# Mutating a nanobody against RimP

The target is ribosome maturation factor RimP from Thermoproteaceae.

Target sequence (possibly one domain): MLLGLCLTRSILDYRPVAFLKSWGPYAKLTAVSGRSMYVRVLEGPCVGVSREVALSLYPYYGWGRMEIEAEFGVEPANPPKAVRAVMRVPFGISEAVVRRQLEGFPLYEGSVALEYLEHVEFGEVVHVEPHPGAVLVHETRLRLVEIPVEDDAVVFRIG

Starting nanobody, numbered sequentially along the chain: QVQLVESGGRLVQTGGSLRLSCAASGDTSNIAANGWFRQAPGKEREFVAAIDWTGVLTYYADSVAGRFTISRDNAKNTVALQMNSLKPEDTAIYYCAARVQRRHFTFTDYWGQGTQVTVSS

Here is the predicted structure of the unmutated complex.
Amino acid sequence: MLLGLCLTRSILDYRPVAFLKSWGPYAKLTAVSGRSMYVRVLEGPCVGVSREVALSLYPYYGWGRMEIEAEFGVEPANPPKAVRAVMRVPFGISEAVVRRQLEGFPLYEGSVALEYLEHVEFGEVVHVEPHPGAVLVHETRLRLVEIPVEDDAVVFRIG
Amino acid sequence: QVQLVESGGRLVQTGGSLRLSCAASGDTSNIAANGWFRQAPGKEREFVAAIDWTGVLTYYADSVAGRFTISRDNAKNTVALQMNSLKPEDTAIYYCAARVQRRHFTFTDYWGQGTQVTVSS
């Protein structure tokens, strides 16, 4: 399936989301490389993938003046429920705020965007059980470690 | 910081072939993609080719597709551009690029100093 970028101008641009009419509530997207990820399927302003999905599967996005349009394998998926997750979050962000924003989304280790006080702040998913791509649910045992207001907040991981 | 050093640029005849190389050093662990750009006199820098960190995904400008091949050697931290069927229009300074992931959706692009390729009639 040929998919391009679908920008919402919301926090969803920073989530593992595909905007499709079917396949949901979750799908597995596979790039030509064979790299794959679980995404949440939502309705959006267009048919396509979020910026997070585009850059996760095609990291040279934005070079060559053209928006990425790429071939994706798309199949329905049932990602596991996360048993446990450890996150580093900016100071002042509570577990309730994290759950309100991230429940129902697959979790991937590395940087994670959160809305707080009219801004996008960045935390880090440190660990996800049973594996990356597991969905945060009410039953997930979530451990939060606060990040100081300063700039040591993130460890980027690709993949 | 990532440092990039290009090599292999020289004068070649139309229809000839040339291989450029780019060596990366410094903090290379978060390189997400590598690429080549070029700048001809009086023109803006333009995209030529890209490759992802796995070496499997490639992307080419239309003007070079089918003639140029980008590749990488992960063991040596090098990226190459094989240029075949060269034309005078390919005359430019060629720049190696590395895209380093710093944060979620935050990238910094690093550039080499360039290597001159001149294609004579």

All structures and binding effects described here are computed, not measured.

## A50S/F105I

In which direction does A50S/F105I push predicted binding? Downward. In the parent, the best design so far, CDR2's Ala50 rests against target Tyr60 and Trp63, while CDR3's Phe105 meets target Tyr14 and Glu52. The candidate cannot be placed reliably. A hydroxyl may be unwelcome among those target rings, but either mutation could be responsible.

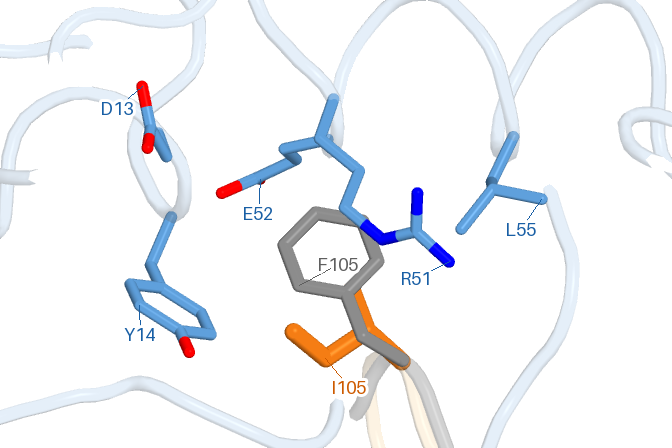
F105I, overlaid on the parent's pose near target Tyr14 and Glu52, with the old side chain gray, the new one orange and target residues blue. These views use one predicted model apiece and draw its polar contacts as dashes; the text goes by what most predictions agree on, which may be fewer bonds.

## L57I/H104L

What consequence does L57I/H104L have for modelled binding? It becomes much weaker. CDR2's Leu57 lies against target Val32, Ser33, Tyr58 and Tyr60. CDR3's His104 contacts target Phe122 and hydrogen-bonds to target Ser111. Leucine cannot replace its side-chain hydrogen bond, which may matter, though no dependable pose emerges to check.

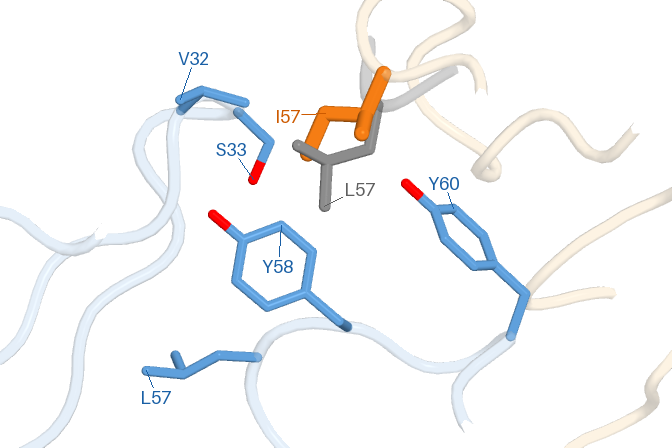
L57I beside target Val32, Ser33, Tyr58 and Tyr60.

## V56I

Does V56I make the binder less sticky in the predictions? No, it is about equally sticky. Valine and isoleucine at this CDR2 position both touch target Ser33, so the extra carbon seems to add little. The parent stays.

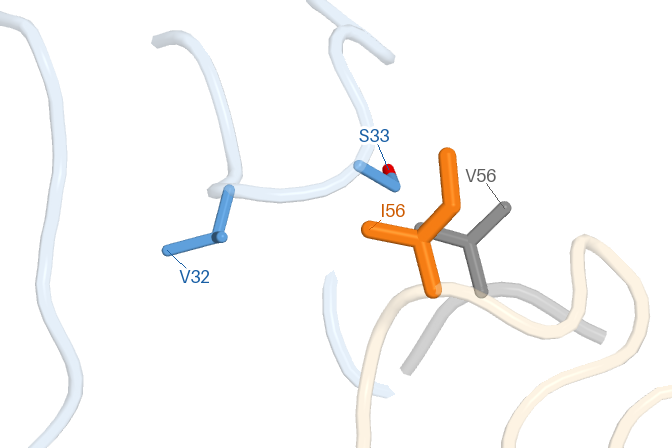
V56I near target Val32 and Ser33.

## I51K/F105V

Where does I51K/F105V land relative to the parent? On par in predicted binding, and it is not kept. CDR2 position 51 only grazes target Tyr60 with either side chain. Val105 retains target Glu52 but loses Tyr14, suggesting that the binder's ring is dispensable in this pose.

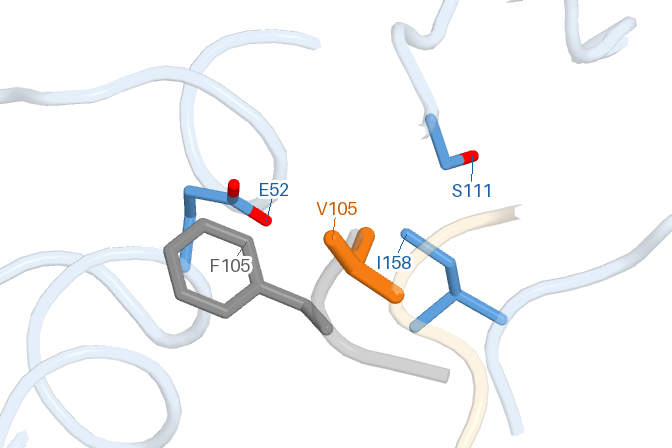
F105V near target Glu52, Ser111 and Ile158, with the parent overlaid on the new pose.

## R103G/H104Y

Does R103G/H104Y favour binding or disfavour it? Neither, the model suggests. In CDR3, Gly103 gives up arginine's contact with target Phe122. The pose shifts, and Tyr104 trades target Ser111 and Phe122 for Tyr108, Glu109, Pro132 and a backbone hydrogen bond to Ser56. Gains and losses may cancel, and the parent stays.

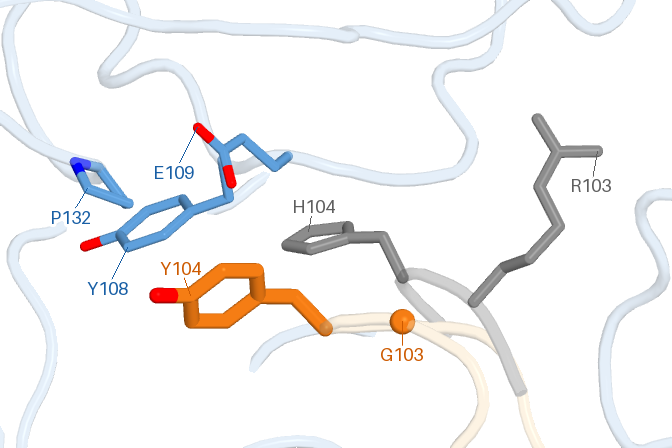
R103G/H104Y near target Tyr108, Glu109 and Pro132, with the parent overlaid on the new pose.

## Y59E/R99K

True or false: Y59E/R99K weakens predicted binding. True. CDR2's Tyr59 leans on target Tyr60, while CDR3's Arg99 lies against target Trp63 and hydrogen-bonds to the backbone of target Tyr61. The candidate's placement is uncertain. Glutamate may suit the aromatic surface poorly, and lysine lacks arginine's flat, hydrogen-bonding tip.

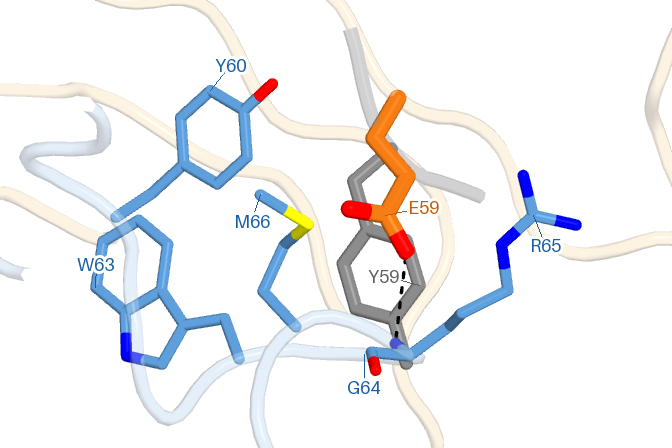
Y59E beside target Tyr60, Trp63 and Arg65.

## G35F/R99Q

Which way does G35F/R99Q move computed binding? Sharply downward. CDR1's Gly35 just brushes target Trp63, and a phenyl ring may not fit there. Glutamine also lacks Arg99's charge and reach toward the target Tyr61 backbone. No reliable pose emerges, and the two effects cannot be separated.

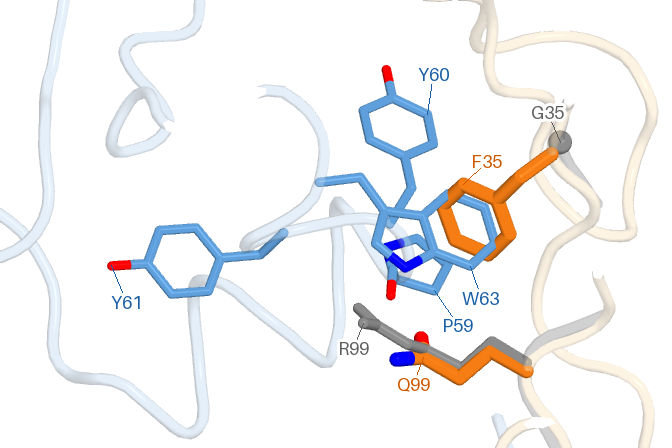
G35F/R99Q, overlaid on the parent's pose near target Pro59, Tyr60, Tyr61 and Trp63.

## L57V/H104W

What does L57V/H104W do to predicted binding? It strengthens it, and this candidate becomes the parent. The smaller Val57 keeps target Val32 and Tyr60 but releases Ser33 and Tyr58. In a shifted pose, Trp104 leaves target Phe122 and spreads across Arg35, Met37, Ser56, Tyr108 and Glu109, making backbone-to-backbone hydrogen bonds with Glu109 and Ser111.

Binder Gln101 also gains a hydrogen bond to target Arg35, and binder Arg103 reaches target Glu124. The broad indole ring plausibly helps seat CDR3, although neither mutation is tested alone.

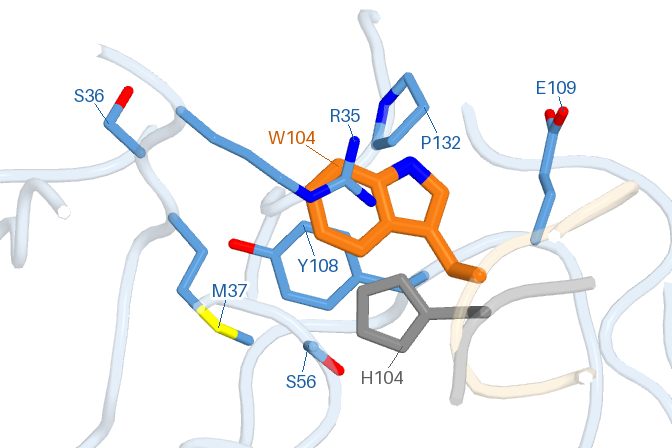
H104W among target Arg35, Met37, Ser56, Tyr108 and Glu109, with the previous parent overlaid on the new pose.

## A32I/A33F

With A32I/A33F, is the binder expected to be less sticky? Yes, far less. Both CDR1 alanines touch target Pro59, and Ala33 also meets target Tyr60 and Trp63. Larger side chains probably crowd this close fit, though the model finds no convincing placement.

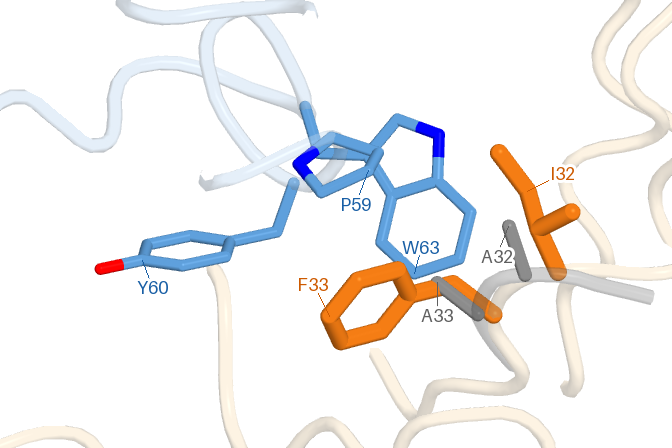
A32I/A33F beside target Pro59, Tyr60 and Trp63.

## A32G/F107L

Where does A32G/F107L stand against the parent in predicted binding? Far below it. Without a methyl group, Gly32 scarcely reaches target Pro59, while CDR3's Leu107 still meets target Leu55, as phenylalanine does. Binder Trp53 gains target Arg35, but binder Gln101 loses its hydrogen bond there, and binder Arg103 loses contacts with target Glu124 and Val125. These modest trims may unsettle CDR3 more widely.

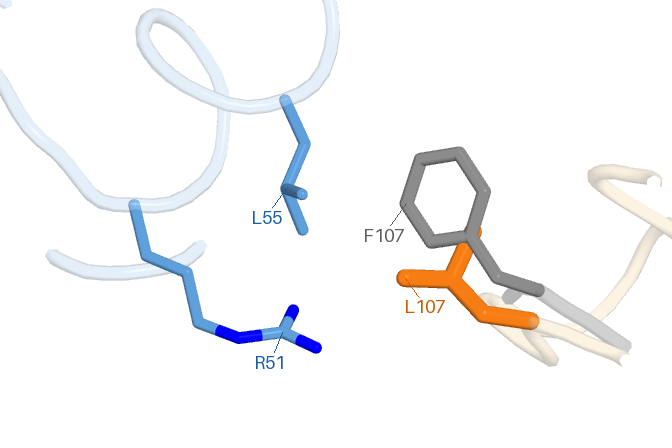
F107L near target Arg51 and Leu55, with the parent overlaid on the new pose.

## T54R/R103G

Is T54R/R103G favourable for computed binding? No, it is strongly unfavourable, with no trustworthy pose. CDR2's Thr54 only skims target Ser33. Arg103, however, now forms a salt bridge with target Glu124 and hydrogen-bonds to the backbone of target Val125 and Val126. Glycine was tolerated alongside H104Y, so the arginine may matter more in the present pose, or the bulky Arg54 may be at fault.

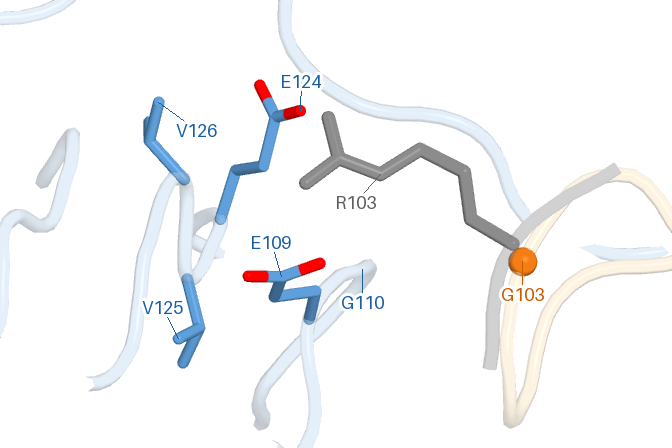
R103G beside target Glu109, Gly110, Glu124, Val125 and Val126.

## G35L

True or false: G35L makes a weaker binder in the model. True, much weaker. Leucine adds bulk where glycine lightly touches target Trp63, and the pose becomes uncertain. As with G35F/R99Q, the likely explanation is too little room, either beside that ring or within the nanobody.

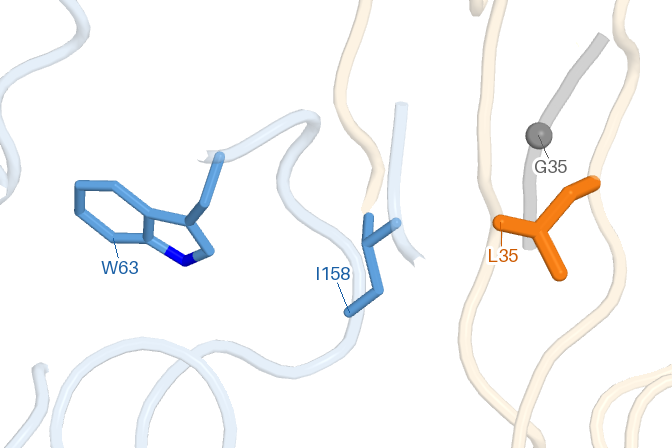
G35L near target Trp63 and Ile158.

## D52E/V56I

In which direction does D52E/V56I push expected binding? Upward, giving a new parent. CDR2's Asp52 only brushes target Ser33 and Tyr60, whereas the longer glutamate rests on target Pro59. Ile56 grazes target Val32, where valine has no lasting contact. Binder Val57 gains target Tyr58, though binder Arg103 loses its bond to target Val126. V56I was neutral earlier, which hints at the glutamate's reach, but that was a different parent.

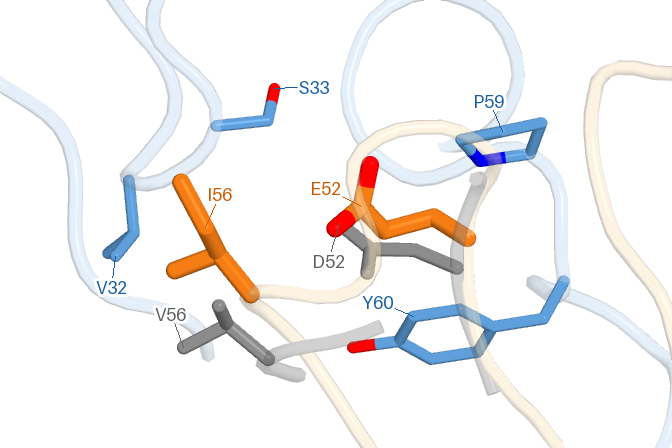
D52E/V56I near target Val32, Ser33, Pro59 and Tyr60.

## R99G/D109G

What consequence does R99G/D109G have for predicted binding? It becomes far weaker, and no pose is well supported. In the parent's CDR3, both residues lie against target Trp63. Asp109 hydrogen-bonds to it, and Arg99 bonds to the backbone of target Pro59 and Tyr61. Two glycines remove these side chains and may also loosen the loop.

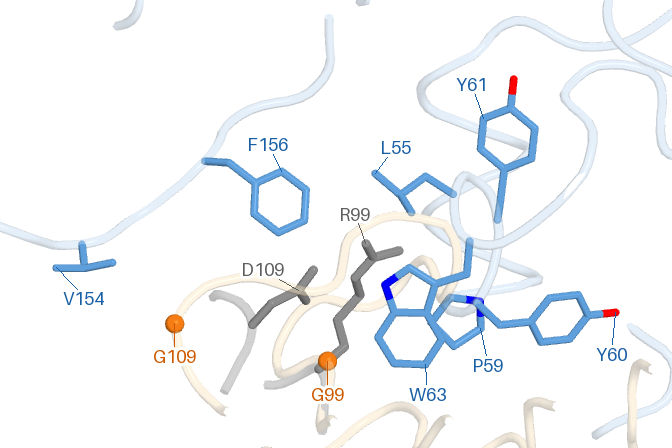
R99G/D109G, overlaid on the parent's pose near target Pro59, Tyr61, Trp63 and Phe156.

## W53S

Does W53S make the binder less sticky, by prediction? No, it becomes stickier, and the mutation is carried forward. Neither side chain at this CDR2 position touches the target consistently. Binder Glu52 and Val57 both gain target Ser33, while binder Asp62 loses a salt bridge to target Arg65. Removing the ring may let the loop settle, but direct contacts do not explain the gain.

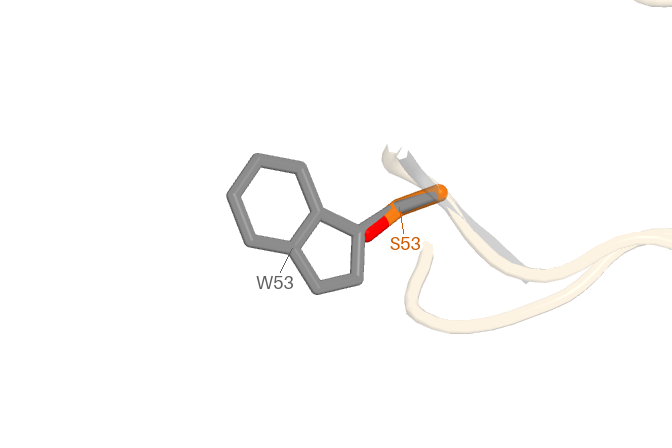
W53S, with no target residue close enough to be drawn.

## F105K

Where does F105K land relative to the parent? Far below it in modelled binding. Phe105 now sits against target Met37, Glu52, Tyr108 and Ser111. Lysine loses Met37 but forms a salt bridge with target Glu52 and hydrogen bonds to the backbone of target Glu109 and Ser111. Elsewhere, binder Ala33, Val57 and Arg103 each lose a contact. The new bonds may not repay the cost of stripping water from a charged group.

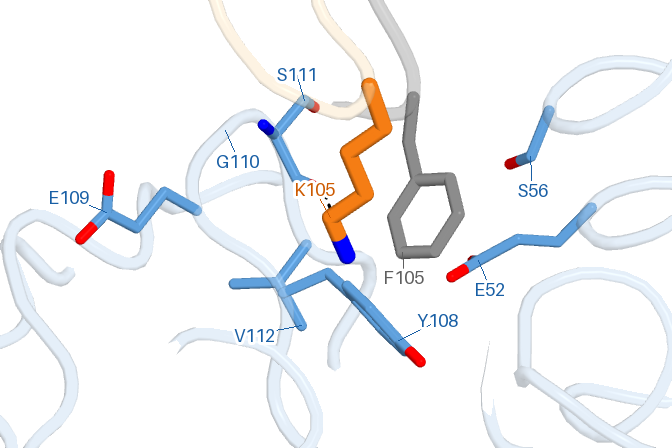
F105K among target Glu52, Tyr108, Glu109, Gly110 and Ser111.

## Y59V/R99L

Does Y59V/R99L favour or disfavour predicted binding? It disfavours it. Val59 keeps target Tyr60 and exchanges Ile68 for Tyr61. Leu99 touches target Pro59, Tyr60 and Trp63 but cannot make arginine's hydrogen bonds to the target backbone. Binder Ala32 and Ala33 also lose target Pro59. Hydrophobic contact seems an incomplete substitute, though both mutations may contribute.

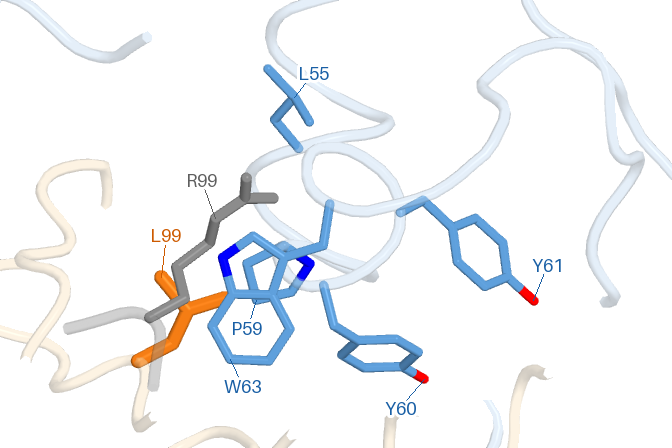
R99L near target Pro59, Tyr60, Tyr61 and Trp63.

## The resulting design

The best design carries D52E/W53S/V56I/L57V/H104W. It is predicted to bind far better than the start, with moderate confidence in its interface.

Final sequence: QVQLVESGGRLVQTGGSLRLSCAASGDTSNIAANGWFRQAPGKEREFVAAIESTGIVTYYADSVAGRFTISRDNAKNTVALQMNSLKPEDTAIYYCAARVQRRWFTFTDYWGQGTQVTVSS

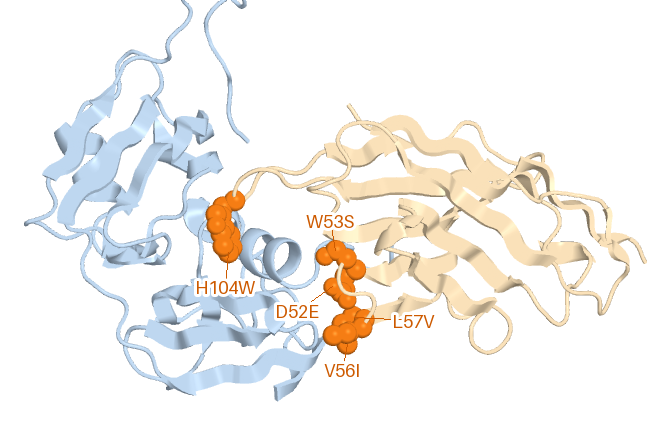
The final complex, with the target pale blue, the binder pale orange and side chains that differ from the start as orange spheres.

## What this target wants

The predictions favour a close fit around the target's Pro59–Trp63 loop. Binder Ala33, Phe37, Phe47, Ala50, Ala97, Arg99 and Asp109 surround target Trp63, with the last two supplying hydrogen bonds to the loop. Every candidate replacing Arg99 fares worse, though each carries a second mutation. In CDR2, the favoured combination is Glu52 reaching target Pro59, a small Ser53, and Val57 and Tyr59 against target Tyr60.

At the neighbouring surface, the predictions favour a large aromatic at binder position 104 against target Met37 and Tyr108, a hydrophobic residue at 105, and Phe107 on target Leu55. Binder Gln101 and Arg103 add polar links to target Arg35 and Glu124.

They disfavour bulk at binder Gly35, enlarging Ala32 and Ala33 together, and lysine at 105, even when it forms a salt bridge.